Side-chain swaps in a nanobody designed against a bacterial SUI1 domain-containing protein

The target is a bacterial SUI1 domain-containing protein: MKKNKNKQDGIVYSTSNTFSTKNKESEIERETLLPEKQNLRVFIEKNHRGGKTVTLVKGFMGKENDLELLGKELKVKCGTGGSVKNGEIIIQGDVRNKVLEYLIKKGYKAK

The starting nanobody, numbered sequentially rather than by an antibody scheme, is: QVQLVESGGGSAQPGGSLRLSCAVSGSTKFIISMGWFRQAPGKQRELVARITRLGISINYADSVKGRFTISRDNGWNTVYLQSNSLKPEDSAVYYCNVQKFPDGSDDEIEYWGQGTQVTVSS

Folding the sequences together gives this model.
Amino acid sequence: MKKNKNKQDGIVYSTSNTFSTKNKESEIERETLLPEKQNLRVFIEKNHRGGKTVTLVKGFMGKENDLELLGKELKVKCGTGGSVKNGEIIIQGDVRNKVLEYLIKKGYKAK
Amino acid sequence: QVQLVESGGGSAQPGGSLRLSCAVSGSTKFIISMGWFRQAPGKQRELVARITRLGISINYADSVKGRFTISRDNGWNTVYLQSNSLKPEDSAVYYCNVQKFPDGSDDEIEYWGQGTQVTVSS
């Protein structure tokens, strides 16, 4: 299973049984769906440690870099911080209405 | 972090066509939008056309709607402006514009090309 552009050639730390599943998923990165084909869901959630409110955007289907770009755009639109984690966008604060407004303006199906 | 190089400018007759191209070198990872602006002598730079990455949003100046078409390649390495039915009023320096987030930053920035002259004779 060796190629000219080796993968594990020379280094085999088979750290574990989970690598094959992750490798398969990372090798098959889906194309980003057009906004009108996305079905985004936007939730308000309290941080279970600090009580701070966040707005979550779930359901994005596409490349990780495009999800990160959307996250950056939402942070700018809402004037607050946030991050992308586990395929979801996290925006600080109770800004669900601003997030929905922006997503709908950009052509996403969002609720 | 990116460099923009326009090409395709030049002279045209009224009613003629030119196709402008802008090559983007460097990282295209967090490009927000690409577009074309123009500036005639003594006038302010004005938007001509803009296309966004994540949404379906293409904006044209009213003065070019129906005559100009913006497009790009799949990799966002090149943006084009097909300029049809040219008029003397379209004579200007045309600038490519890219808005993006630099890696590791949420502060968007703009990049501009050096400009390419379009001259439509009267």

Nothing here is measured in a laboratory: the structures are predicted, and each effect is judged by how the modelled interface scores.

The first mutant carries the binder swaps F30N, G55N and F101Y. Phe30 in CDR1 rests against target Glu68, Leu69 and Lys72, Gly55 in CDR2 grazes target Pro35 and Lys106, and Phe101 in CDR3 covers target Leu69, Lys72, Glu73 and Val76. Predicted binding is far weaker than for the starting design, which serves as the baseline. No reliable pose emerges. Added polarity may spoil packing on the target helix, but the three effects cannot be separated.

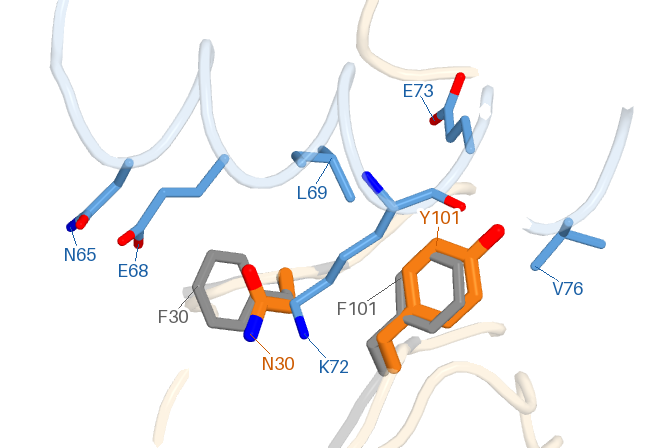
F101Y and F30N, laid onto the baseline pose, with old side chains gray, new ones orange and target Asn65, Glu68, Leu69, Lys72, Glu73 and Val76 blue. The close-ups each come from a single predicted structure, whose polar contacts are dashed; only those that persist from model to model count as bonds in the text.

F30I alone replaces the ring lying on target Glu68, Leu69 and Lys72. The mutant scores far below the baseline and cannot be placed with confidence. Since isoleucine is also hydrophobic, the site probably depends on the reach and flat face of phenylalanine.

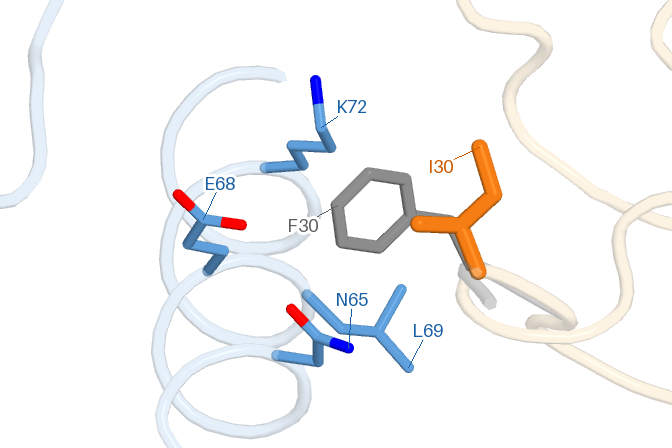
F30I, overlaid on the baseline pose, with target Asn65, Glu68, Leu69 and Lys72.

F101Q exchanges the ring spanning target Leu69, Lys72, Glu73 and Val76 for an amide. Predicted binding is much weaker, and the pose is uncertain. Glutamine is likely a poor cover for a surface made of leucine, valine and the aliphatic stems of charged residues.

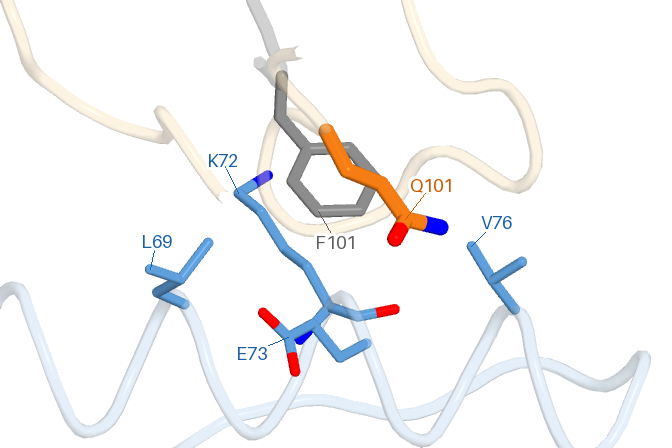
F101Q, overlaid on the baseline pose, with target Leu69, Lys72, Glu73 and Val76.

The next mutant pairs I31L with S57P. Binder Ile31 only brushes target Leu69, and Ser57 has no lasting contact. The pair scores far below the baseline, with no dependable pose. The contacts do not explain this, although proline might distort CDR2.

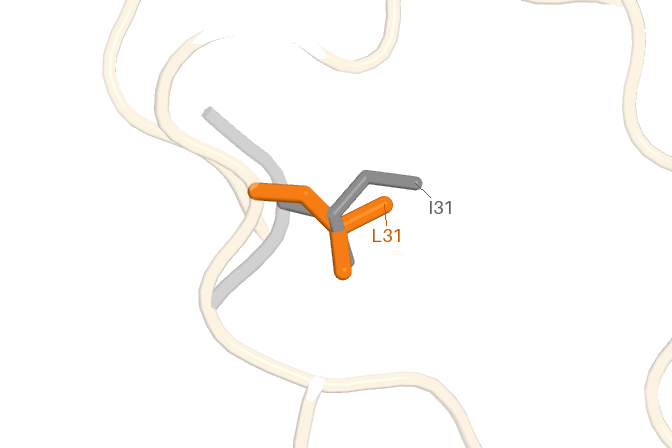
I31L, overlaid on the baseline pose, with no target residue near enough to draw.

I31L is then combined with L54S and F101N. Binder Leu54 sits against target Asp66, Leu69 and Leu70, while Ile31 grazes and Phe101 covers the same helix. Predicted binding is far weaker, and no clear placement is found. Making two hydrophobic contact residues small and polar plausibly strips much of the packing around target Leu69.

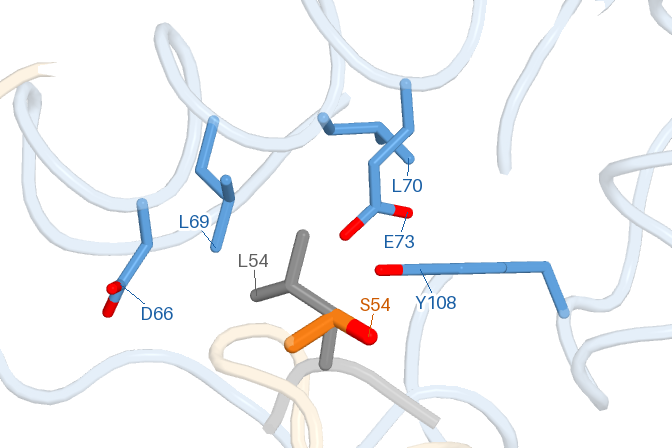
L54S with target Asp66, Leu69, Leu70, Glu73 and Tyr108.

K29L, G55P and D106S alter all three binder loops. Lys29 leans on target Asn65, Gly55 skims target Pro35 and Lys106, and Asp106 forms salt bridges with target Lys72 and Lys75. This mutant scores far below the baseline and lacks a settled pose. Serine cannot preserve the charge pairing and proline may strain CDR2, though no swap is isolated.

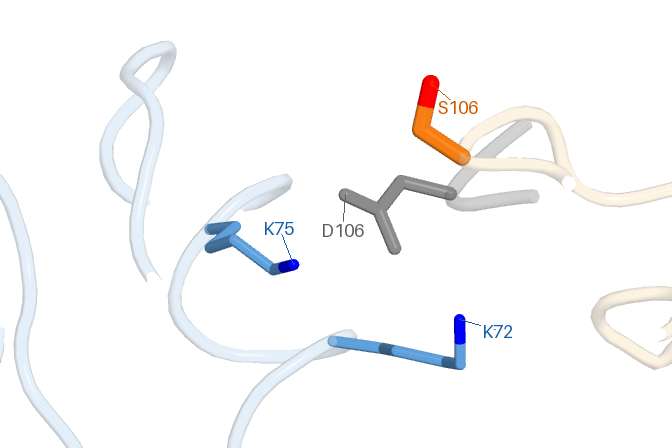
D106S, overlaid on the baseline pose, with target Lys72 and Lys75.

I56F and F101L change binder Ile56, in faint contact with target Pro35, and the ring reaching from target Leu69 to Val76. The result is much weaker predicted binding, without a trustworthy pose. Leucine may be too small to replace the ring, but the added bulk at position 56 could also be responsible.

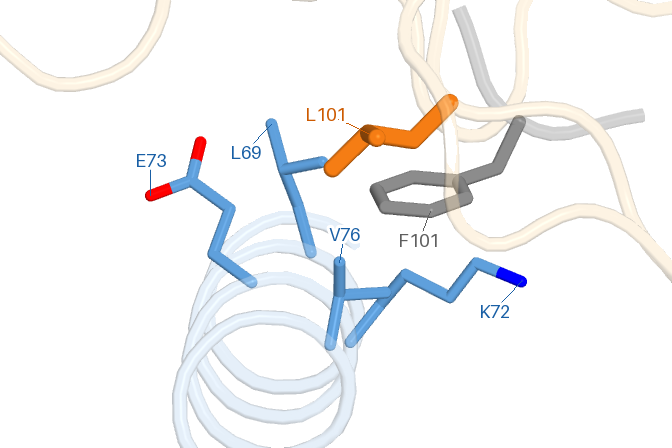
F101L with target Leu69, Lys72, Glu73 and Val76.

I32M, R53I and F101E come together. Binder Ile32 lightly touches target Leu69 and Glu73, Arg53 pairs with target Asp66 and rests on Leu69, and Phe101 lies along that helix. The mutant scores far below the baseline, and its placement is unresolved. Removing a salt bridge while putting an acid near target Glu73 probably compounds the loss of the ring.

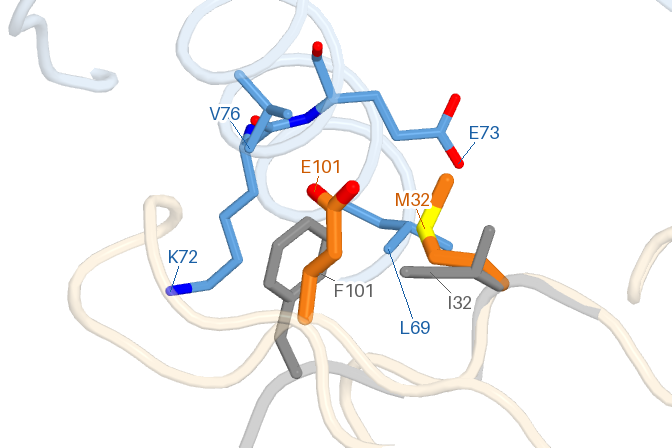
F101E and I32M, overlaid on the baseline pose, with target Leu69, Lys72, Glu73 and Val76.

T52E puts an acid in place of a CDR2 threonine that has no stable target contact. Predicted binding is stronger, and this mutant becomes the baseline. Glu52 forms a salt bridge with target Lys106, while binder Ile56 gains a backbone-to-backbone hydrogen bond with that lysine and packs against target Gly107. The longer side chain appears to secure CDR2 at a second site beside the main helix.

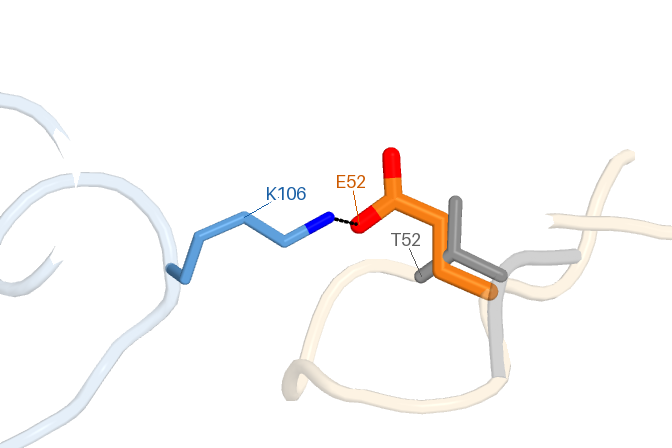
T52E with target Lys106.

I31L is now made alone, at the residue that skims target Leu69. It scores about level with the baseline and is not kept. Leucine makes the same marginal contact. This suggests that S57P caused the earlier drop with I31L, although the baseline has since changed.

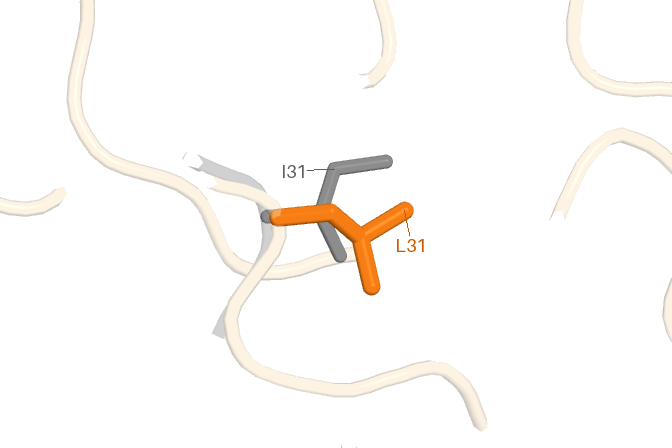
I31L, with no target residue near enough to draw.

E52Q, I58P and Q99L replace the glutamate paired with target Lys106 and two binder residues, Ile58 and Gln99, that make no persistent contact. The mutant scores above the baseline, and all three swaps are carried forward. Gln52 holds target Lys106 through a hydrogen bond, so a charge seems unnecessary here. Pro58 and Leu99 still do not engage the target. The contacts leave the gain unexplained, though a change in loop shape or rigidity is possible.

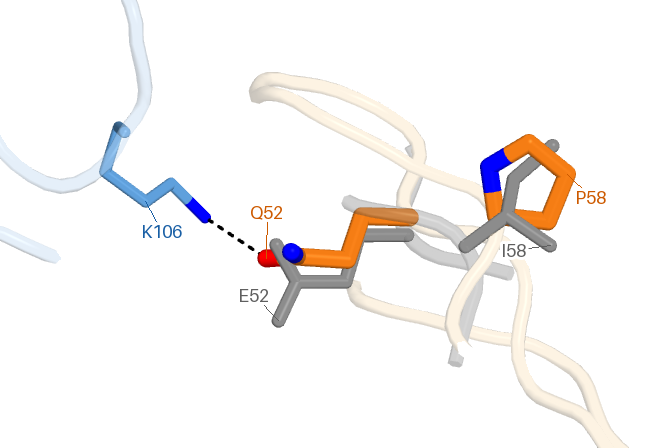
E52Q and I58P with target Lys106.

E108P and E110D both lie in CDR3, where Glu108 just reaches target Val76 and Glu110 has no regular partner on the target. With these swaps predicted binding is stronger, and both join the baseline. Pro108 packs against target Val76 and binder Ile32 settles onto target Glu73, while Asp110 makes no steady contact. Proline plausibly offers valine a better nonpolar surface and stiffens the loop, but its share of the gain is not isolated.

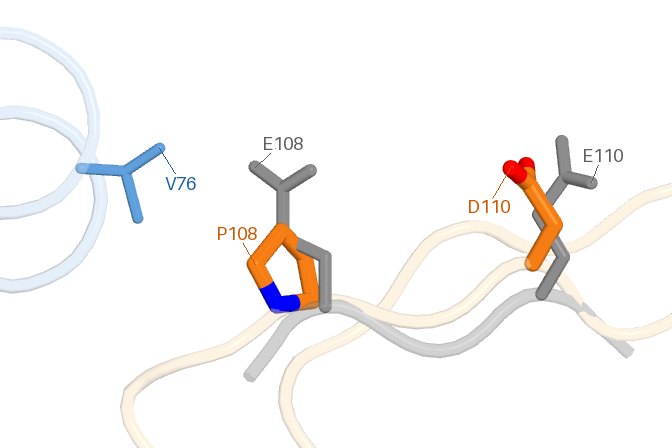
E108P and E110D with target Val76.

The next mutant carries T28I, I31L and I56G. Binder Thr28 has no steady contact, Ile31 grazes target Leu69, and Ile56 lies on target Lys106 and Gly107, bonded to the lysine backbone. It scores below the baseline. Gly56 keeps only a light touch on target Pro35, and a backbone hydrogen bond between binder Leu54 and target Tyr108 disappears. Contacts at positions 28 and 31 are unchanged, so a loosening of CDR2 by glycine is the likeliest cause.

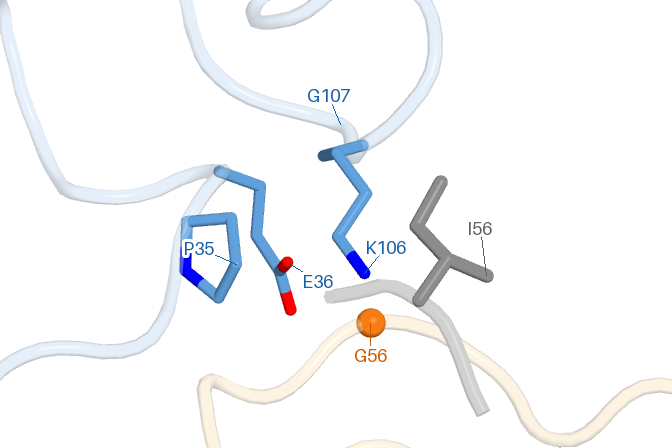
I56G with target Pro35, Glu36, Lys106 and Gly107.

F30R introduces a positive charge where the binder ring meets target Glu68, Leu69 and Lys72. Predicted binding is far weaker, with no credible pose. Arginine could in principle pair with the glutamate, but it probably covers the leucine poorly and may be repelled by the lysine.

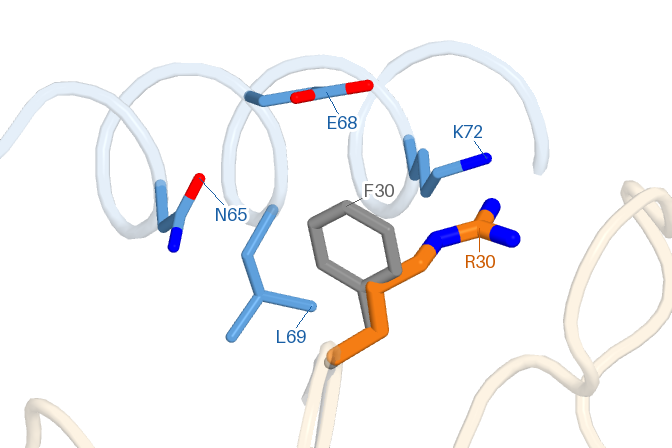
F30R, overlaid on the baseline pose, with target Asn65, Glu68, Leu69 and Lys72.

F30I and I56L replace that same ring and the isoleucine lying on target Lys106 and Gly107. Together they score far below the baseline, and the binder cannot be reliably positioned. F30I alone had this effect on the starting design and may suffice here, so little can be inferred about Leu56.

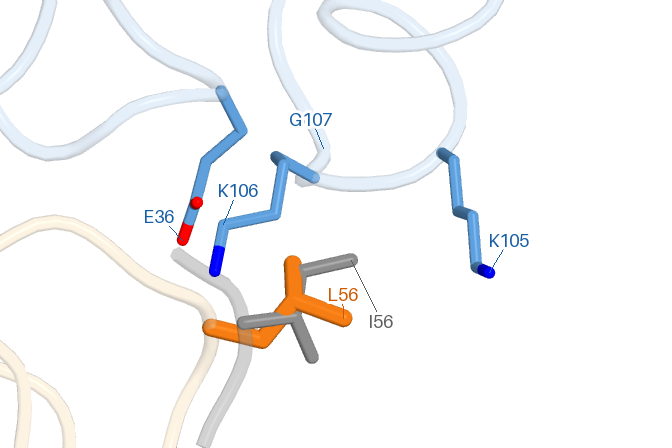
I56L with target Glu36, Lys105, Lys106 and Gly107.

F30G and L54I alter two binder residues that share target Leu69; Leu54 also contacts target Asp66 and Leu70 and has the backbone hydrogen bond to Tyr108. Much weaker binding is predicted, and no firm pose results. Removing the ring likely accounts for much of this, leaving the effect of Ile54 unknown.

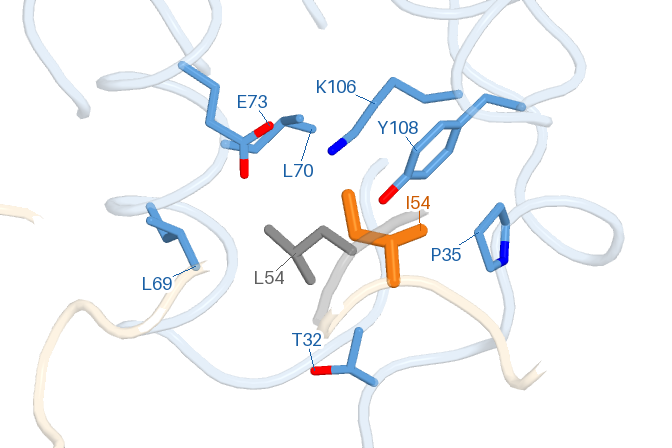
L54I, overlaid on the baseline pose, with target Thr32, Pro35, Leu69, Leu70, Glu73, Lys106 and Tyr108.

G55S adds a small side chain where the binder passes lightly over target Pro35 and Lys106. The mutant scores far below the baseline. Ser55 still grazes target Pro35, but the backbone hydrogen bonds from binder Leu54 to target Tyr108 and from binder Ile56 to target Lys106 are lost, as is the packing of binder Ile32 on target Glu73. Glycine probably permits a turn or a close approach that aligns its neighbours.

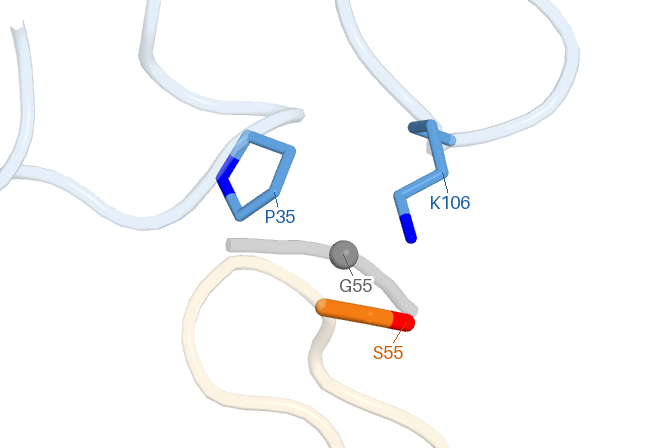
G55S with target Pro35 and Lys106.

The best design carries T52Q (by way of T52E), I58P, Q99L, E108P and E110D. It scores far above the start and has a confidently predicted interface: QVQLVESGGGSAQPGGSLRLSCAVSGSTKFIISMGWFRQAPGKQRELVARIQRLGISPNYADSVKGRFTISRDNGWNTVYLQSNSLKPEDSAVYYCNVLKFPDGSDDPIDYWGQGTQVTVSS

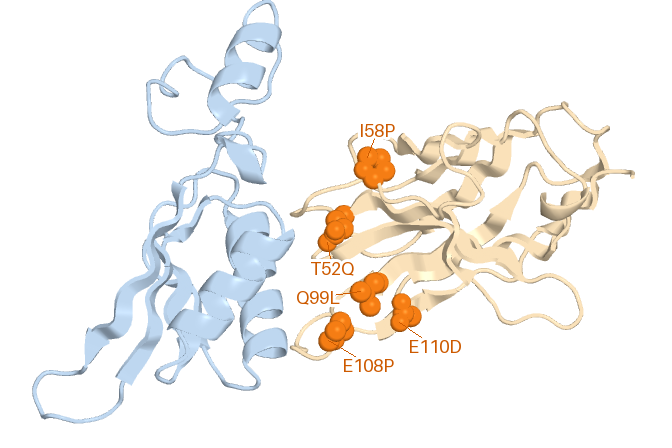
The final complex, with the target pale blue, the binder pale orange and side chains that differ from the start as orange spheres.

The predictions favor a binder that covers the target helix from Asp66 to Val76 with phenylalanines at positions 30 and 101, supported by Leu54, Ile32, Arg53 and Pro108. At the edge of this patch, binder Asp106 pairs with target Lys72 and Lys75, and Ser105 makes a backbone hydrogen bond to target Lys72. The initial salt bridge from binder Arg53 to target Asp66 is absent from the best design and appears dispensable.

At target Lys106 to Tyr108, the predictions favor a long hydrogen-bond acceptor at binder position 52, glycine at 55 and, less certainly, a packing side chain such as isoleucine at 56. Binder position 31 accepts either isoleucine or leucine. The clearest things to avoid are replacing either phenylalanine and putting even a small side chain on Gly55. Proline at 57 and the loss of binder Leu54 or Asp106 also look unfavorable, though they are seen only alongside other swaps.